# Antibody Fv variants against urease subunit beta

The target is urease subunit beta from *Prochlorococcus marinus*.

Target sequence: MSYLIPGELIPEDGFIELNKGRETTTLKVANTSDRPIQIGSHYHFFESNKGLEFDRKKSLGKRLDIPAGTAIRFEPGDQREVNLVPYAGDRKIFGFNGLINNSLQQ

Starting Fv, with heavy (HC) and light (LC) chains each numbered sequentially: VH: EVQLVESGGGLVQPGGSLRLSCAASGFTFSKYFMNWVRQAPGKGLEWVSWIDNGDGITYYADSVKGRFTISRDNAKNSLSLQMNSLRDEDTAVYYCARDADLSGKSVIDVWGQGTTVTVSS VL: DIQMTQSPSSVSASVGDRVTITCRASQGISKSLAWYQQKPGKAPKFLIYAASKLHSGVPSRFSGSGSGTDFTLTISSLQPEDFATYYCLQYKMLPETFGGGTKVEIK

A model of the two together, with the target as the first chain:
Amino acid sequence: MSYLIPGELIPEDGFIELNKGRETTTLKVANTSDRPIQIGSHYHFFESNKGLEFDRKKSLGKRLDIPAGTAIRFEPGDQREVNLVPYAGDRKIFGFNGLINNSLQQ
Amino acid sequence: EVQLVESGGGLVQPGGSLRLSCAASGFTFSKYFMNWVRQAPGKGLEWVSWIDNGDGITYYADSVKGRFTISRDNAKNSLSLQMNSLRDEDTAVYYCARDADLSGKSVIDVWGQGTTVTVSS
Amino acid sequence: DIQMTQSPSSVSASVGDRVTITCRASQGISKSLAWYQQKPGKAPKFLIYAASKLHSGVPSRFSGSGSGTDFTLTISSLQPEDFATYYCLQYKMLPETFGGGTKVEIK
């Protein structure tokens, strides 16, 4: 059982994650290829390298929940959990209309 | 018992519209992805459309893009398929189908009984 | 899109026979392959997921194997209730795609 004491200084890495209140998706991802694979914070995870094995349907319209401009590197044989967040909510509206319903599918 | 019950099928003329519904029971509907799958008379199964559990994200087969709209109402435990600009080749039994998370991947595990759509002049 | 080629399109067999149905994917799908059984006038029934894992309640005479592009459904000893059409489904990518089906007829 741990908690912060009032007035306690958090070390330089005390950044608080700002994704509170957003729906997150947790995926188990395995790099089954023989090469490293790196995925940036804004990349559409559904389109990630096919050497990554995971439930791709859960990643449609989503990106890694990591700080902007950063990335996750999957070494060959890596298996780890990642968190995804949806792109902006406007995508949900357009996906229903059929006018640009496939813009996130690739 | 997990159940999916489709309704709204019928006879419609080419160029017409029809709205299918699927009533879900026996599970927490809002936690599951959903699909429509169809089967033309004497033919195999054809996947039609998919919708996620709450983010409004959808995907369509090329044969129906721009004409069909999948939607869901999690408060009513219902899935819908709005079908517009219907064609003869849309004649089929339409199945509502649930994805389940099995071995870390979503796969169709439960099917409804189907509802028949006939597009004929 | 990933195409699924299923063979044979039909097979006639006797009760007790071993029946083998194959599915080939146009691209690697790892083990993201499911099998369904459909009897005339009925909805499909879920049999196998992850290429080889039997769904709850499926008789042990059914088995699946394969990975990558080549997959097999085997019925080790055909029973009268196994008269049906069988479909494979790839679920690695959207759009998901079914094989063309294999009709199993009991002599």

All structures and binding effects described here, however plausible, are computed and have not been measured.

## 1. HC G104K + LC L94N

With HC G104K + LC L94N introduced, predicted affinity falls far below that of the starting design, the first template. In the template, HC Gly104 grazes target Asp55 and Lys58, and LC Leu94 rests against target Lys57. The mutant cannot be placed reliably. A new positive charge near target Lys58 or the loss of leucine's nonpolar surface could be responsible.

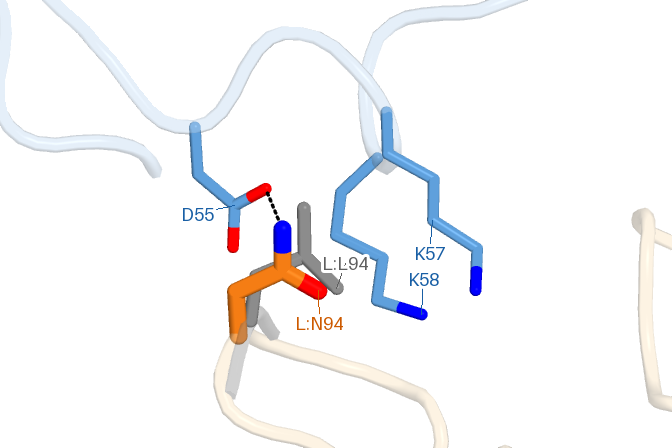
LC L94N near target Asp55, Lys57 and Lys58, with the old binder overlaid on the new pose (old side chain gray, new orange, target blue). Throughout, dashed lines are the polar contacts of just the one model drawn; the description keeps to bonds found in a majority of the models.

## 2. HC D55E + LC S32N + LC M93L

With HC D55E + LC S32N + LC M93L, modelled binding comes out about equal to the template's. The Fv repositions, and the acid at HC 55 moves its salt bridge from target Lys62 to Arg91. LC Asn32 gains a hydrogen bond to target Glu53, while LC 93 leaves target Phe46 and Arg56 for Lys50, which loses its hydrogen bond with LC Gln27. Gains and losses may cancel, and the template is retained.

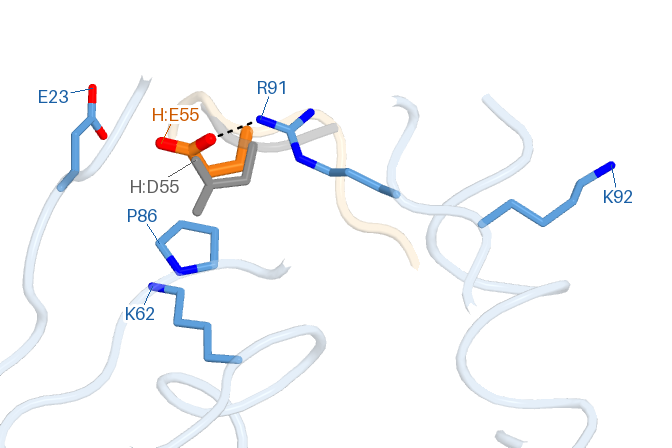
HC D55E with target Glu23, Lys62, Pro86, Arg91 and Lys92.

## 3. HC I57N + LC K92F

Carrying HC I57N + LC K92F, the complex is predicted to be more stable, and this mutant becomes the template. HC Asn57 keeps isoleucine's contact with target Leu60 and adds a hydrogen bond to its backbone. LC Phe92 lies against target Lys50, giving up lysine's salt bridge to target Glu53 but also relieving a like-charge approach to target Arg56. LC Ser30 now hydrogen-bonds to that glutamate. Either substitution could supply the gain.

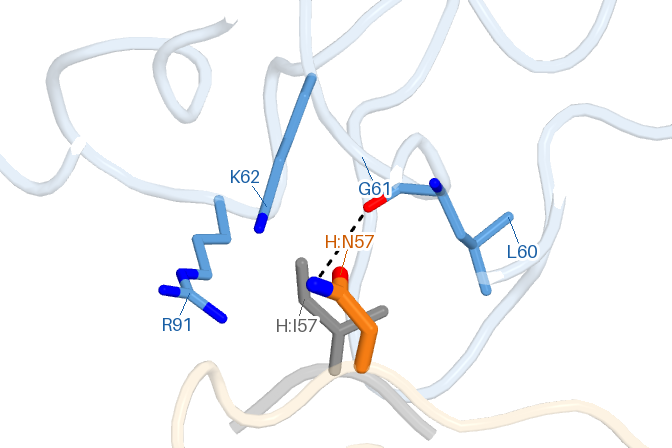
HC I57N with target Leu60, Gly61, Lys62 and Arg91.

## 4. HC N57L

With HC N57L introduced, computed affinity falls below the template's. Leucine touches target Leu60, Arg91 and Phe94 in an altered pose, but its side chain cannot hydrogen-bond to the Leu60 backbone. The salt bridge from HC Asp55 to target Lys62 also disappears. Since leucine and asparagine are similar in shape, the result suggests that the amide is worth more here than extra nonpolar contact.

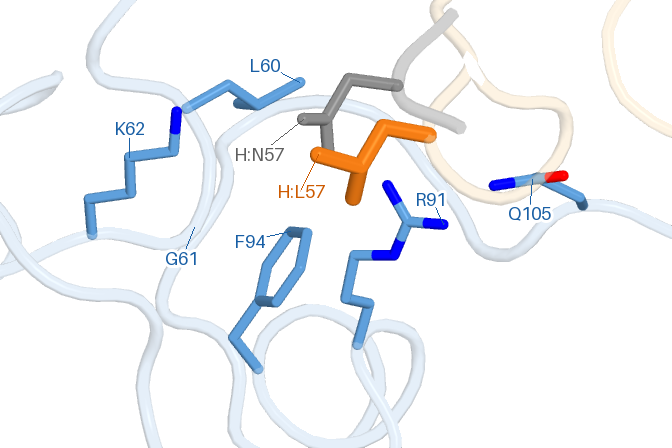
HC N57L with target Leu60, Lys62, Arg91 and Phe94.

## 5. LC Y91Q

With LC Y91Q, predicted binding comes out far weaker than for the template. LC Tyr91 has no persistent target contact, and glutamine only brushes target Lys57, so direct contacts do not explain the loss. The Fv moves, separating HC Phe33 from target Lys57 and HC Tyr59 from target Leu60. The aromatic ring may support the binding loops from within.

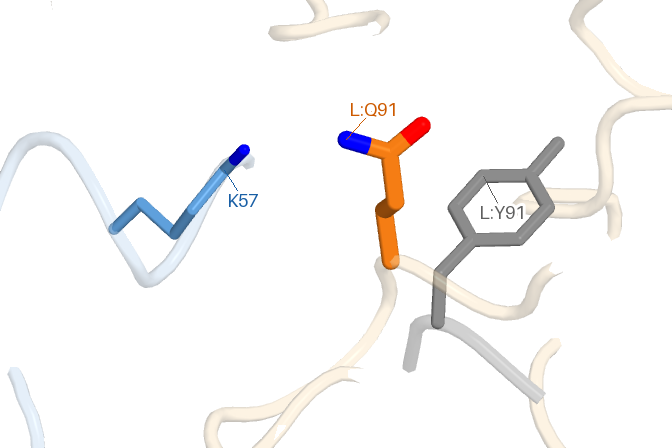
LC Y91Q with target Lys57.

## 6. LC M93T

Carrying LC M93T, the modelled complex appears more stable than the template, and the substitution is carried forward. Methionine leans on target Lys50, whereas threonine only skims target Phe46 and Arg56. LC Glu96 meanwhile regains close contact with target Lys57. A shorter side chain may let the loop settle better, even though it touches less itself.

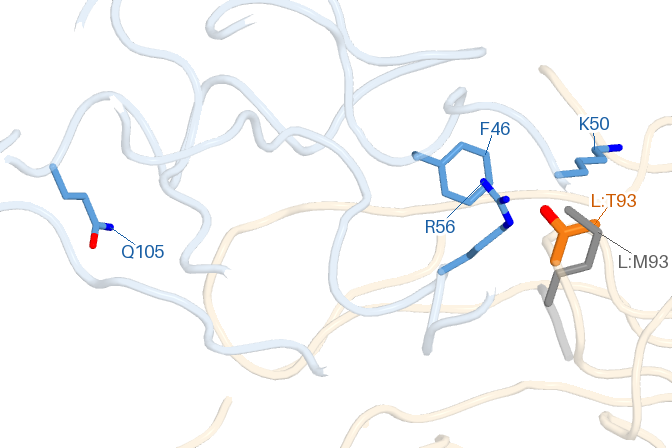
LC M93T with target Phe46, Lys50, Arg56 and Gln105.

## 7. HC D101E

With HC D101E introduced, expected affinity holds steady, and the template keeps aspartate. Both acids form a salt bridge with target Lys58, although the Fv sits differently with glutamate. This pairing seems to tolerate an extra methylene group.

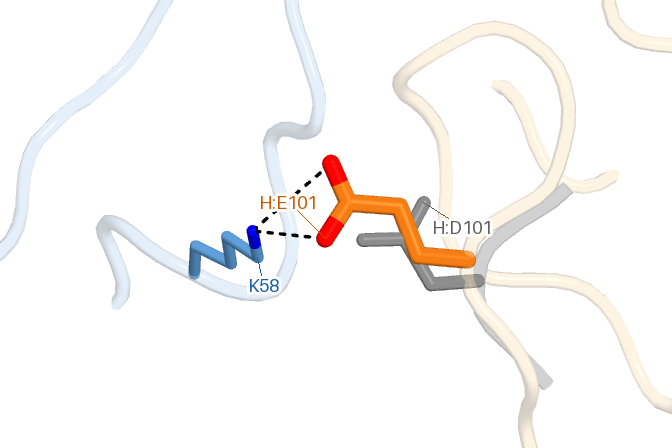
HC D101E with target Lys58.

## 8. HC G54K + HC D55E + LC E96D

With HC G54K + HC D55E + LC E96D, computed binding comes out stronger, and all three substitutions enter the template. Where glycine made no lasting contact, HC Lys54 forms a salt bridge with target Glu23. HC Glu55, like the aspartate before it, pairs with target Lys62 while lying near Glu23, a repulsion the new lysine may offset. LC Asp96 preserves the salt bridge to target Lys57 with less packing. The pose adjusts, and HC Tyr59 reaches target Phe46. No substitution can be credited alone.

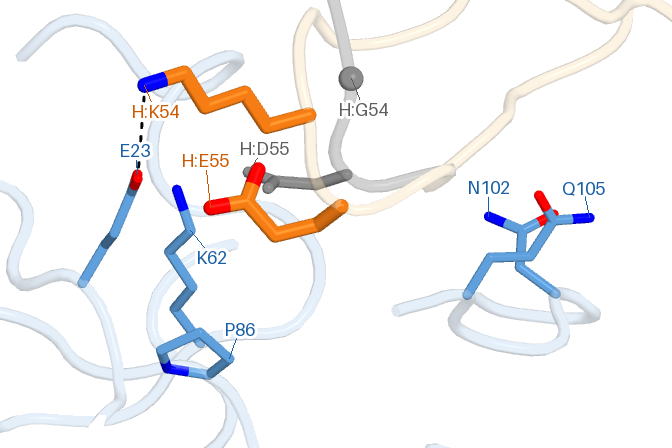
HC G54K + HC D55E with target Glu23, Lys62 and Pro86.

## 9. HC W50K + HC N57M + HC T58N

Carrying HC W50K + HC N57M + HC T58N, the complex is predicted to be far less stable than the template. HC Trp50 covers target Lys57 and Leu60; lysine abandons Leu60 and brings a like charge to Lys57. HC Met57 loses the backbone hydrogen bond and meets target Ile16, Leu18 and Gly61 as the Fv is displaced. HC 58 makes only glancing contact before and after. Repulsion and the missing hydrogen bond are both plausible causes.

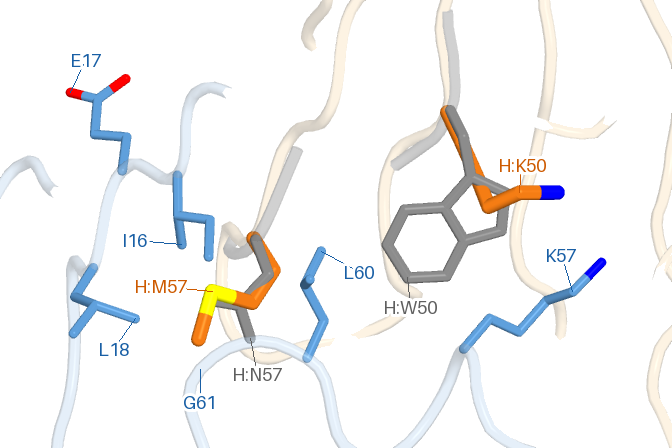
HC W50K + HC N57M with target Ile16, Leu18, Lys57 and Leu60, the old binder overlaid on the new pose.

## 10. HC G104N + HC S106N

With HC G104N + HC S106N introduced, predicted affinity stays about level, and the template stands. HC Asn106 reproduces serine's hydrogen bonds to target Asp55 and Lys57, probably in part because they involve its backbone. HC Asn104, like glycine, remains at the fringe of the interface. HC Glu55 loses its salt bridge to target Lys62 without evident net cost.

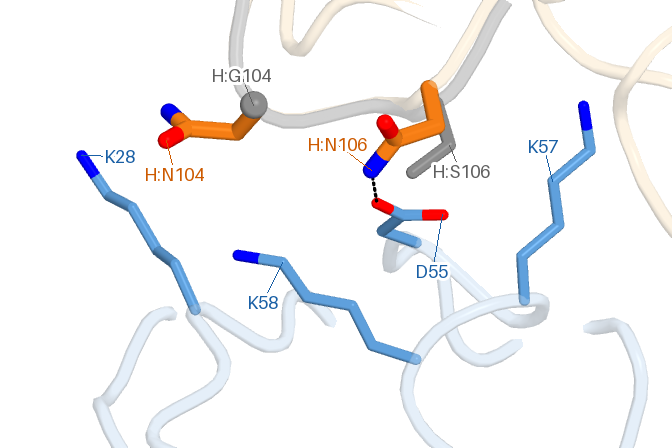
HC G104N + HC S106N with target Lys28, Asp55, Lys57 and Lys58.

## 11. HC N57I + HC K105H + LC T93L

With HC N57I + HC K105H + LC T93L, modelled binding comes out far weaker than for the template. In a changed pose, HC Ile57 touches target Leu60 and Phe94 without the backbone hydrogen bond. Histidine, shorter and mostly neutral, loses HC Lys105's salt bridge to target Glu53 and its packing against target Phe54 and Asp55. LC Leu93 leans on target Lys50, as methionine did. Each change may contribute.

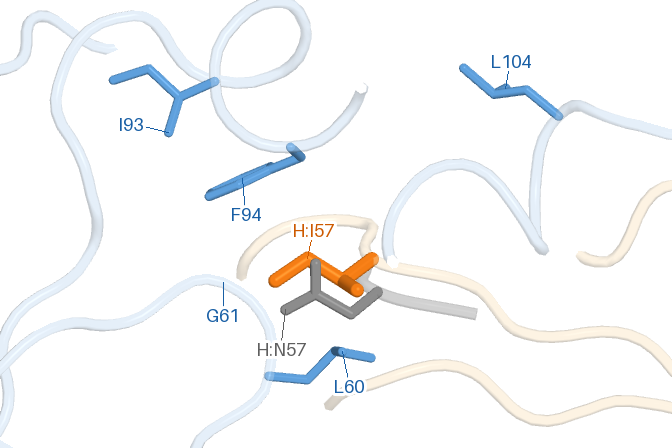
HC N57I with target Leu60, Gly61, Ile93, Phe94 and Leu104.

## 12. HC W50Y + HC E55Y

Carrying HC W50Y + HC E55Y, the computed complex appears less stable than the template. HC Tyr50 retains tryptophan's contacts with target Lys57 and Leu60 and adds a hydrogen bond to the Lys57 backbone. HC Tyr55 lies against target Lys62 and Pro86 but cannot form glutamate's salt bridge. The smaller ring at HC 50 or the missing charge at HC 55 may outweigh the new contacts.

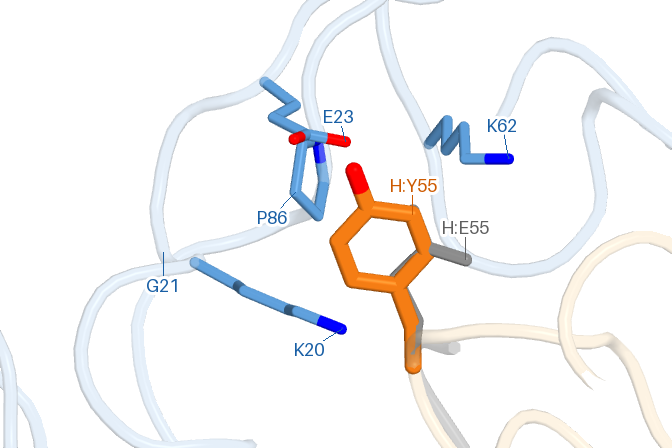
HC E55Y with target Glu23, Lys62 and Pro86, the old binder overlaid on the new pose.

## 13. HC N53D + HC N57L

With HC N53D + HC N57L introduced, expected affinity drops below the template's. Neither residue at HC 53 engages the target consistently. HC Leu57 meets target Leu60 and Leu104 but again forfeits the backbone hydrogen bond, and HC Trp50 parts from target Lys57. The result agrees with HC N57L alone, though an effect of the added acid cannot be excluded.

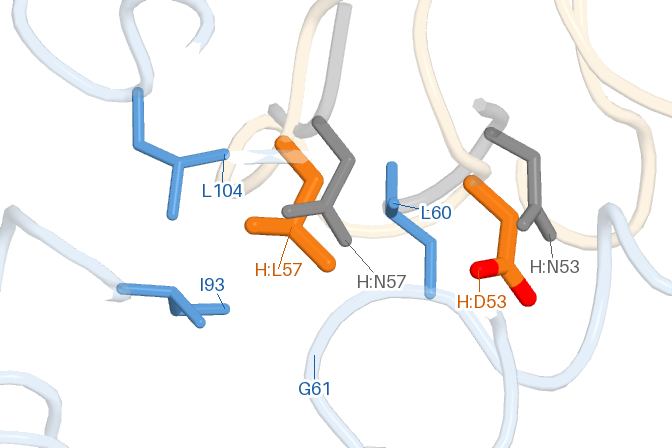
HC N53D + HC N57L with target Leu60, Gly61, Ile93 and Leu104.

## 14. HC K54G + HC G104D + LC F92Y

With HC K54G + HC G104D + LC F92Y, predicted binding comes out about equal, and the template is unchanged. Removing HC Lys54 sacrifices the salt bridge to target Glu23, while HC Asp104 forms a new one with target Lys28. LC Tyr92 keeps the ring contact with target Lys50 and hydrogen-bonds to the target backbone at Lys50 and Leu52. These additions may compensate for the lost lysine.

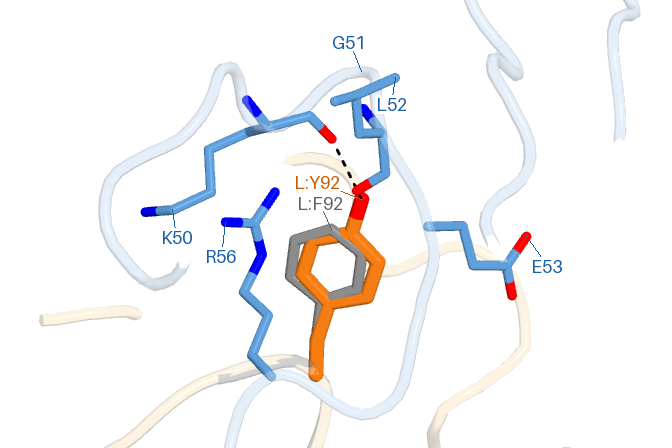
LC F92Y with target Lys50, Leu52 and Glu53, the old binder overlaid on the new pose.

## 15. HC Y59T + HC K105I + LC L94I

Carrying HC Y59T + HC K105I + LC L94I, the modelled complex appears far less stable than the template. HC Thr59 lacks the ring that rested on target Phe46 and Leu60. HC Ile105 loses the salt bridge to target Glu53 and scarcely reaches target Asp55. LC Ile94 preserves leucine's contacts with target Phe46 and Lys57, so the HC substitutions are the likelier causes.

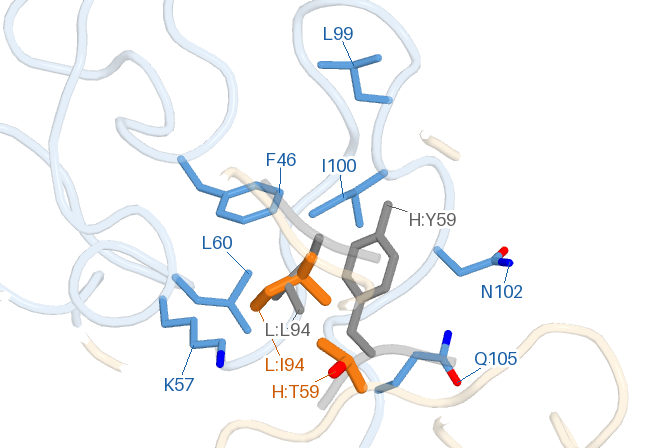
HC Y59T + LC L94I with target Phe46, Lys57, Leu60 and Gln105.

## What the target wants from a binder

The best design is mutant 8, predicted to bind far better than the start, with a confidently modelled interface. It carries HC G54K + HC D55E + HC I57N + LC K92F + LC M93T + LC E96D.

Its sequence: VH: EVQLVESGGGLVQPGGSLRLSCAASGFTFSKYFMNWVRQAPGKGLEWVSWIDNKEGNTYYADSVKGRFTISRDNAKNSLSLQMNSLRDEDTAVYYCARDADLSGKSVIDVWGQGTTVTVSS VL: DIQMTQSPSSVSASVGDRVTITCRASQGISKSLAWYQQKPGKAPKFLIYAASKLHSGVPSRFSGSGSGTDFTLTISSLQPEDFATYYCLQYFTLPDTFGGGTKVEIK

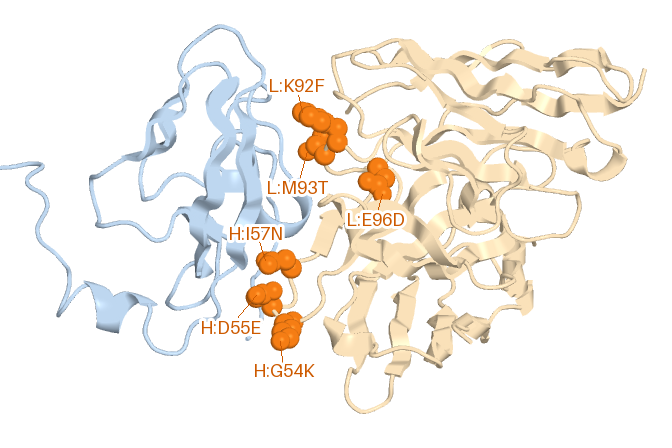
The final complex, with the target pale blue, the binder pale orange and side chains that differ from the start as orange spheres.

The predictions favor complementary charges. Acids at HC 99 and LC 96 face target Lys57, and those at HC 101 and HC 55 face target Lys58 and Lys62, respectively. HC Lys105 pairs with target Glu53, and HC Lys54, seemingly more replaceable, with target Glu23.

Around these pairs they favor the aromatic HC Phe33, Trp50 and Tyr59 and the aliphatic LC Leu94, which together cover target Phe46, Lys57, Lys58 and Leu60. A ring at LC 92 suits target Lys50, and serine or asparagine at HC 106 suits target Asp55. The clearest preferences, each tested singly, are for asparagine at HC 57 to bond with the target Leu60 backbone, compact threonine at LC 93, and tyrosine at LC 91 despite its lack of direct contact.

The predictions disfavor hydrophobic side chains at HC 57 and glutamine at LC 91. On the less direct evidence of combined substitutions, they also argue against lysine at HC 50 or HC 104, asparagine at LC 94, and the loss of HC Tyr59 or HC Lys105.